# Mutating a minibinder against a CheC-like protein

The target is a CheC-like protein domain-containing protein from Lachnospiraceae, possibly a single domain of it.

Target sequence: MENITKEQADIIGEVANICTGTAATALSMIINRSTNITTPLVEVLDKEDTLESDNHILVKVPYTSGLDGTNLMVLDVQDALVIASLMMGGDGRNLSNLQLDDLTLSAIAEAMNQMCGSIATSMASLLSRPTDIGFPLINSKNRKTFEIPDELCNGTDIVKVTFRLTVEDLIDSELIQLYPISIVKQILKQEDI

Starting binder: SREEAMRRYLAAYVDGRLAILHVAISARAARIFERYMRKQHGDAYTQRTVSKATYERMERAMQ

Structure prediction before any mutation:
Amino acid sequence: MENITKEQADIIGEVANICTGTAATALSMIINRSTNITTPLVEVLDKEDTLESDNHILVKVPYTSGLDGTNLMVLDVQDALVIASLMMGGDGRNLSNLQLDDLTLSAIAEAMNQMCGSIATSMASLLSRPTDIGFPLINSKNRKTFEIPDELCNGTDIVKVTFRLTVEDLIDSELIQLYPISIVKQILKQEDI
Amino acid sequence: SREEAMRRYLAAYVDGRLAILHVAISARAARIFERYMRKQHGDAYTQRTVSKATYERMERAMQ
């Protein structure tokens, strides 16, 4: 499968919608703030320009069972710093003394790990098989911890799922998920979907 | 928009109590959601499709 139809992309979008809805609860609990993630926009692309942006972090979502491969999440740096502040006992405000460094990136990775645990649980139910996600890795402007999967750069189809993310009055922004065609194919093989 | 017109607004109940308000991106997506919820909750699960206006009223009442 080298092309993804809109109907197929919408299936992936609803899978993402269900999994990310449960991940919103996990995020809310770890940062102790009301969090909402709402119905996504689903697009089929052959290139994603945000992969090279200094204003975003890239989060590797590495499946270790149930699925084989990696999808990505994309989050604004400012949103990530709000989450880091909250994780470290701050109030998510007055970010002038925070920047992406080893401490804040570690806090962000832990928040993402909690979300990934919830995503894996929902995905296991959708796929009717055990599904696990490993600890997420983060690329930022000055710190590259993983190589971007070739499938996101080689002109094959990508499903981009864009959610509105709100955290009280602290965040009102986007959370983006990128599904490379190899992951899309594996999800679409499930009969019950 | 076309995407908005395709949306389905769902009130999801577990044991007769409202558990979740969910917006599915299409009618097919709503069937995927229903199957998922029945796997989680079995015969305790029921749902209703509601209008956008009713959904928004229910959403405000949950806040």

All structures and binding effects described here are computed, not measured.

## Variant 1: F33I

F33, in the binder's second helix, rests against target I18. What happens with isoleucine in its place?

Result: The mutation is computed to be strongly unfavorable, and the starting design remains the incumbent. No reliable binding pose emerges, suggesting that hydrophobicity alone is not enough here.

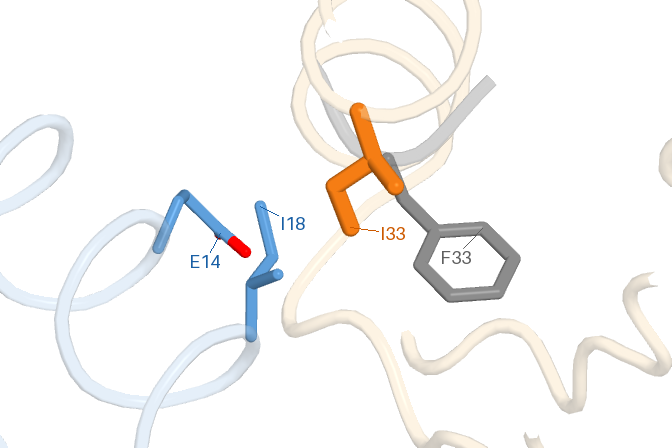
Binder F33I near target E14 and I18, with the old side chain gray, the new one orange and target residues blue. These views use one predicted model apiece and draw its polar contacts as dashes; the text counts only contacts that most of the models share.

## Variant 2: F33L

Leucine branches farther from the backbone than isoleucine. How does it fare replacing binder F33 against target I18?

Result: Leucine, too, is computed to be highly unfavorable. The binder again cannot be placed with confidence, perhaps because the fit depends on phenylalanine's particular shape.

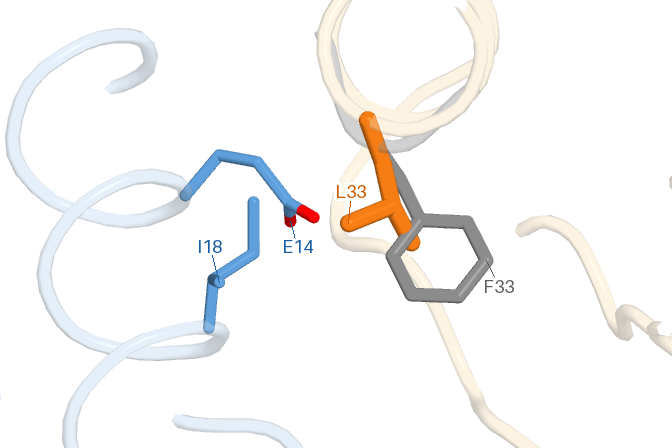
Binder F33L overlaid on the incumbent's pose, beside target E14 and I18.

## Variant 3: F33G

What follows when glycine removes the binder's F33 side chain, which meets target I18?

Result: The removal is computed to be strongly unfavorable. G33 only grazes target E14 and I18, and the pose shifts. Binder I20 and H22 now meet I18, possibly compensating for the missing ring, while hydrogen bonds to target E14 and T39 disappear.

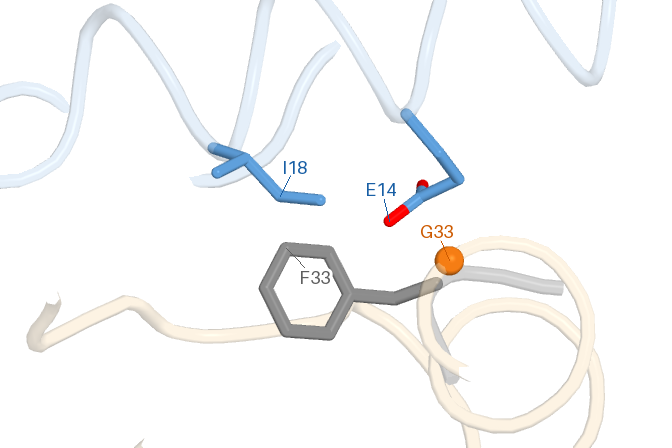
Binder F33G near target E14 and I18, with the old binder overlaid on the new pose.

## Variant 4: A29K

Binder A29, in the second helix, lies against target E14. How does a positively charged lysine do beside this acidic residue?

Result: Lysine is computed to be very unfavorable and yields no dependable pose. Lack of room probably outweighs any charge attraction.

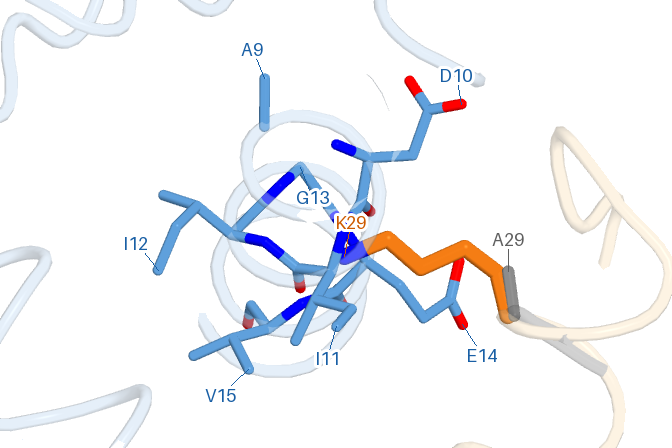
Binder A29K overlaid on the incumbent's pose, with target residues A9 through V15.

## Variant 5: A12G

A12, in the binder's first strand, makes no lasting target contact. Does changing it to glycine matter?

Result: A12G is computed to be favorable, and this variant becomes the incumbent. G12 also lacks a steady contact. Elsewhere, binder E3 meets target L41, binder R7 hydrogen-bonds to the target's T39 backbone, and binder I25 gains a backbone hydrogen bond with target E14. Binder Q40 loses its bond to target S125. The effect seems indirect, perhaps through the strand settling differently.

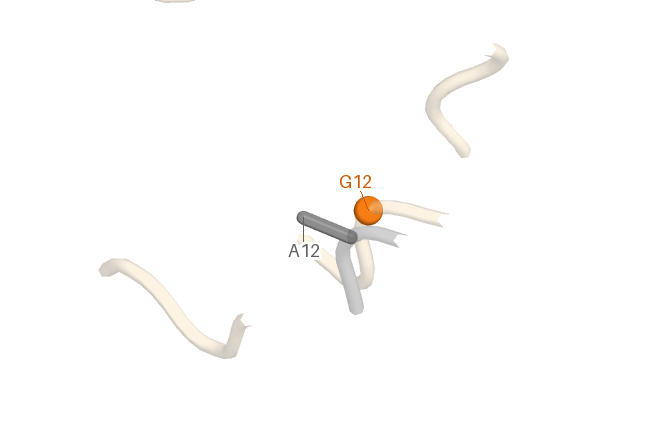
Binder A12G, with no target residue near enough to draw.

## Variant 6: K39N

From the binder's second helix, K39 forms a salt bridge with target D192 and hydrogen-bonds to target S128 and the backbones of S125 and L126. What does asparagine do here?

Result: By a wide margin, the change is computed to be unfavorable. N39 merely brushes target S125 and S128. A short, neutral side chain likely lacks both the reach and the charge for lysine's network.

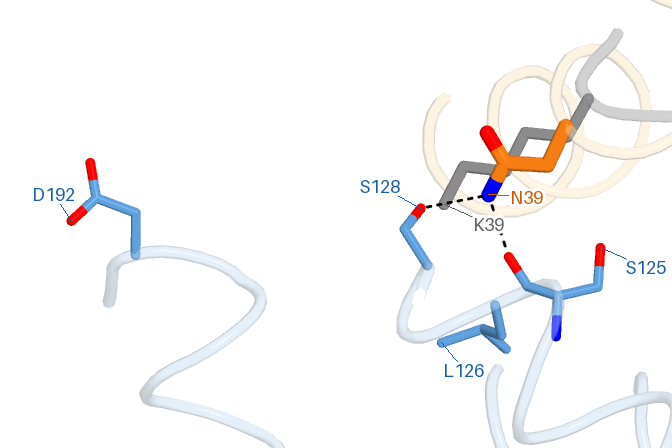
Binder K39N with target S125, L126, S128 and D192.

## Variant 7: Y36Q

Binder Y36, on the same helix, nestles among target I18, S122, S125 and L126 and hydrogen-bonds to S122. How does glutamine compare?

Result: Glutamine is computed to be strongly unfavorable. It hydrogen-bonds to target S125 and still touches L126, but loses I18 and S122. The new bond apparently cannot replace a ring that fills this space.

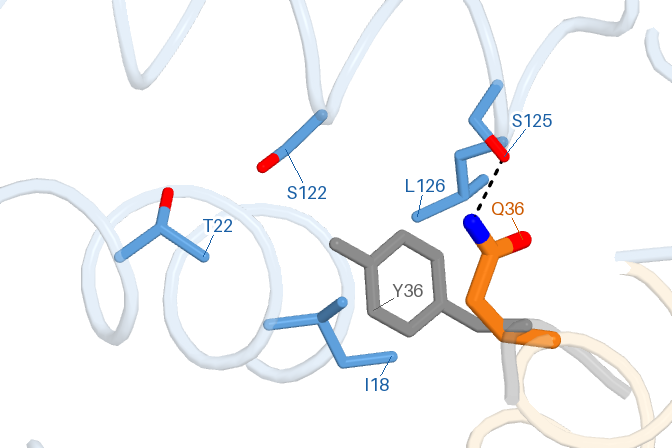
Binder Y36Q among target I18, T22, S122, S125 and L126.

## Variant 8: R28L

R28, early in the binder's second helix, forms a salt bridge with target E7 and leans on target I11. What is the effect of leucine?

Result: This swap is computed to be unfavorable. L28 touches both residues without the salt bridge, and the hydrogen bonds from binder I25 and Y36 to target E14 and S122 are lost. A long, charged side chain may suit this partly polar spot better.

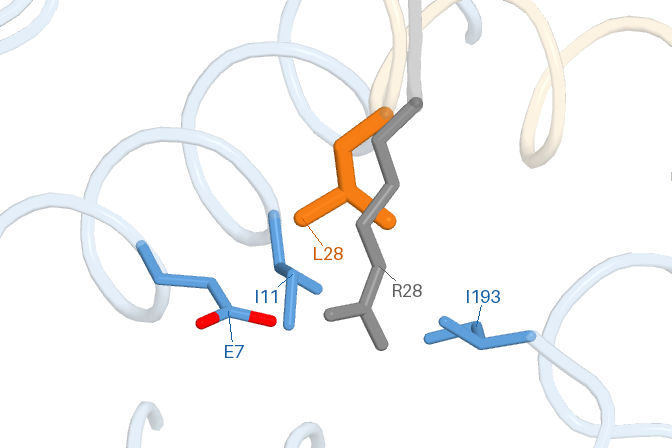
Binder R28L with target E7, I11 and I193.

## Variant 9: A29Y

What if tyrosine replaces binder A29 against target E14?

Result: The variant is computed to be highly unfavorable. As with lysine, no convincing pose forms, which points to crowding.

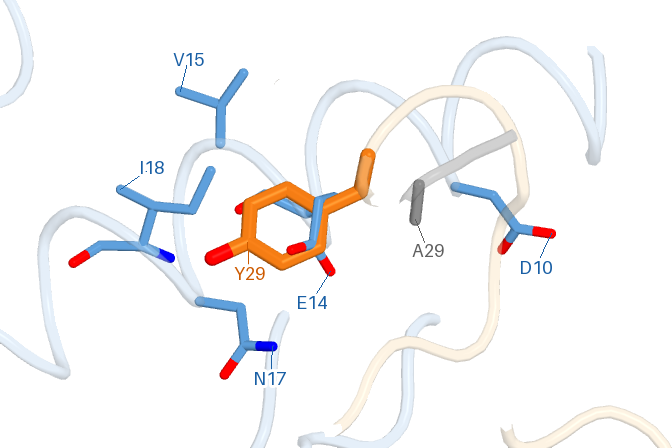
Binder A29Y overlaid on the incumbent's pose, with target D10, E14, V15, N17 and I18.

## Variant 10: S26N

Binder S26 sits in the loop before the second helix, without a steady target partner. What changes with asparagine?

Result: Asparagine is computed to be favorable, so S26N joins A12G in the incumbent. N26 hydrogen-bonds to target D10, although binder R7 loses its bond to the target's T39 backbone. The longer amide probably spans a gap that serine cannot.

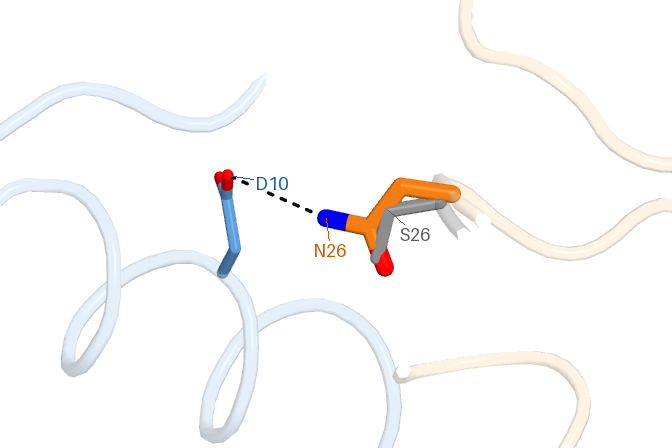
Binder S26N beside target D10.

## Variant 11: V23H

V23, in the binder's second strand, makes backbone hydrogen bonds with target N17 and T39 and sits against T39. How does histidine fare?

Result: V23H is computed to be very unfavorable, leaving the pose uncertain. The larger, more polar ring may keep the strand from approaching closely enough for those bonds.

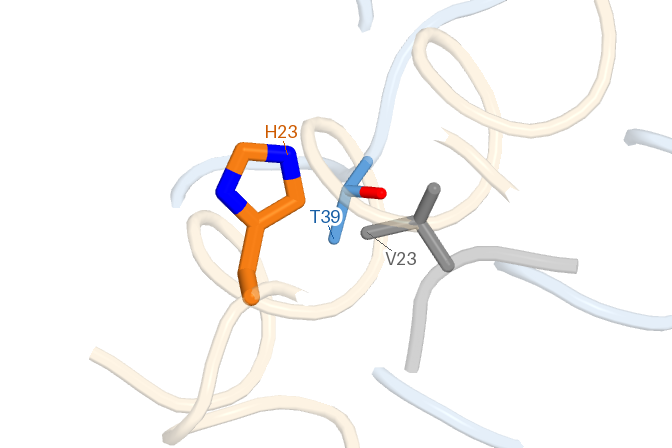
Binder V23H overlaid on the incumbent's pose, next to target T39.

## Variant 12: A29G

Glycine removes the methyl group of binder A29, which lies against target E14. What is the consequence?

Result: The mutation is computed to be favorable and is carried into the incumbent. G29 scarcely touches target E14, and no new contact explains the gain. Relief of crowding would fit the lysine and tyrosine results.

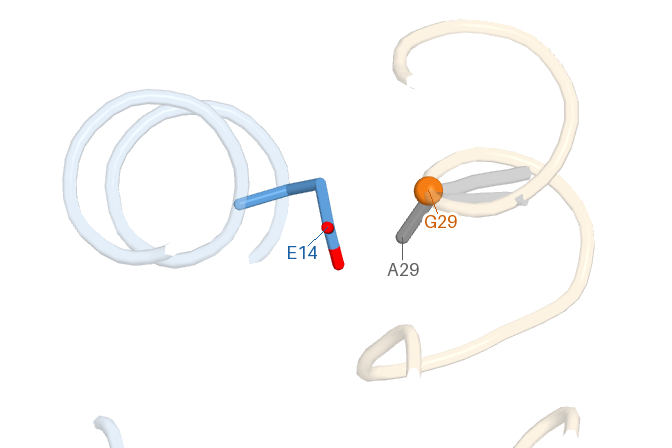
Binder A29G beside target E14.

## Variant 13: R35Y

Binder R35, in the second helix, lies against target D192, forming a salt bridge with it and a hydrogen bond to its backbone. What does tyrosine do instead?

Result: Tyrosine is computed to be unfavorable. It rests on target I193 rather than D192, while binder R28 loses its contact with target I11 and its bond to the I193 backbone. The new packing probably does not repay the lost charge pairing.

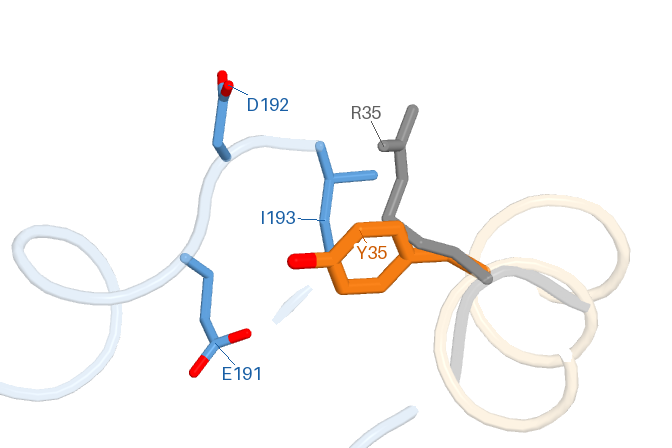
Binder R35Y near target E191, D192 and I193, with the old binder overlaid on the new pose.

## Variant 14: G29L

The incumbent's G29 makes only glancing contact with target E14. How does leucine behave there?

Result: G29L is computed to be strongly unfavorable, with no trustworthy pose. Charged, aromatic and aliphatic replacements now share this outcome, making size the likely cause.

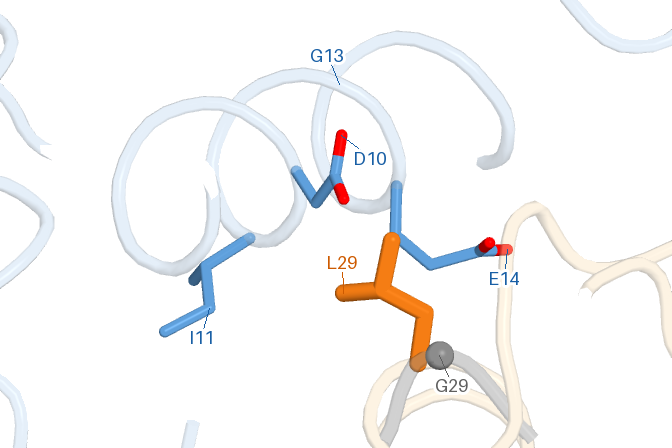
Binder G29L overlaid on the incumbent's pose, with target D10, I11, G13 and E14.

## Variant 15: I25H

Binder loop residue I25 fits against target D10, G13, E14 and P40, with a backbone hydrogen bond to E14. What happens with histidine?

Result: The substitution is computed to be highly unfavorable. H25 keeps the backbone bond but lies against target T39 and V42 instead, and binder I32 loses target I11. A flat, polar ring seems ill-suited to the niche isoleucine fills.

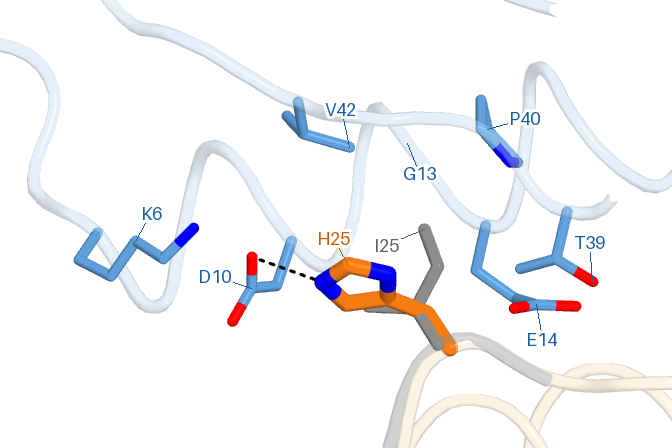
Binder I25H with target K6, D10, G13, E14, T39, P40 and V42.

## Variant 16: R7M

Binder R7, in a loop, now only skims target T39. Does methionine make a difference?

Result: The effect is computed to be roughly neutral, and the incumbent keeps R7. M7 settles against target T39, but that contact appears to add little.

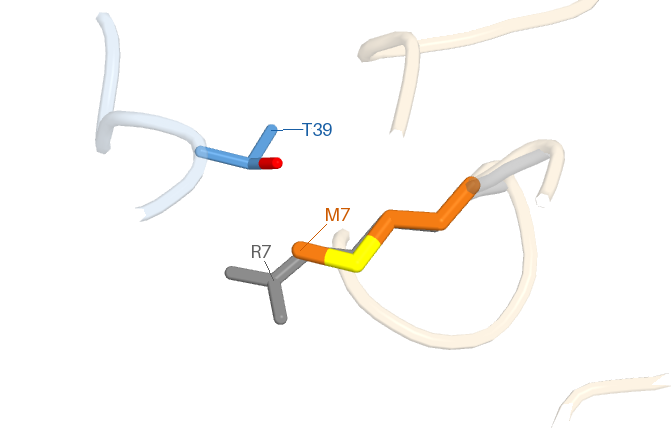
Binder R7M beside target T39.

## Variant 17: F33W

How does tryptophan, a larger aromatic residue, compare with binder F33 against target I18?

Result: Tryptophan is computed to be strongly unfavorable. W33 still meets target I18, binder Q40 regains its bond to target S125, and binder K39 loses its bond to the target's L126 backbone. These changes hardly explain so large a penalty, though the bigger ring may strain the fit.

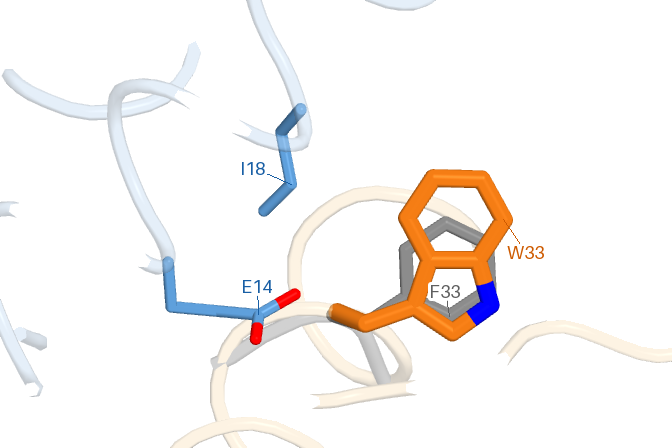
Binder F33W near target E14 and I18.

## The design with A12G, S26N and A29G

The best design overall carries these three mutations, which together are computed to be strongly favorable relative to the start. Its interface is predicted with confidence.

Final binder: SREEAMRRYLAGYVDGRLAILHVAINARGARIFERYMRKQHGDAYTQRTVSKATYERMERAMQ

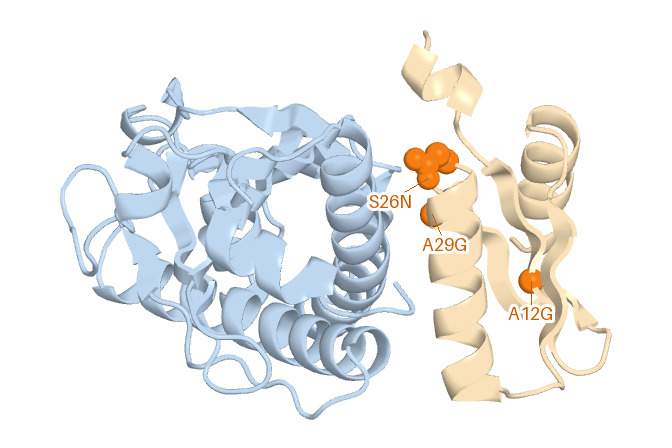
The final complex, with the target pale blue, the binder pale orange and the mutations A12G, S26N and A29G as orange spheres.

## What this target wants from a binder

The predictions favor a closely fitted hydrophobic center: binder F33 on target I18, Y36 spanning target I18, S122, S125 and L126, and I25 against target G13 and P40. They also favor compact valine over histidine at binder position 23, where backbone hydrogen bonds link the strand to target N17 and T39. Binder H22 and I32 both contact target E14, but neither is varied here.

Around this center, the predictions favor polar side chains with enough reach: binder N26 for target D10, R35 and K39 for target D192, and R28 near target I11 and the I193 backbone. Glycine is preferred to alanine at binder positions 12 and 29.

The changes to avoid, as modelled, are adding bulk at binder position 29, reshaping F33, placing histidine at 23 or 25, removing the Y36 ring, and giving up the positive side chains at 28, 35 or 39.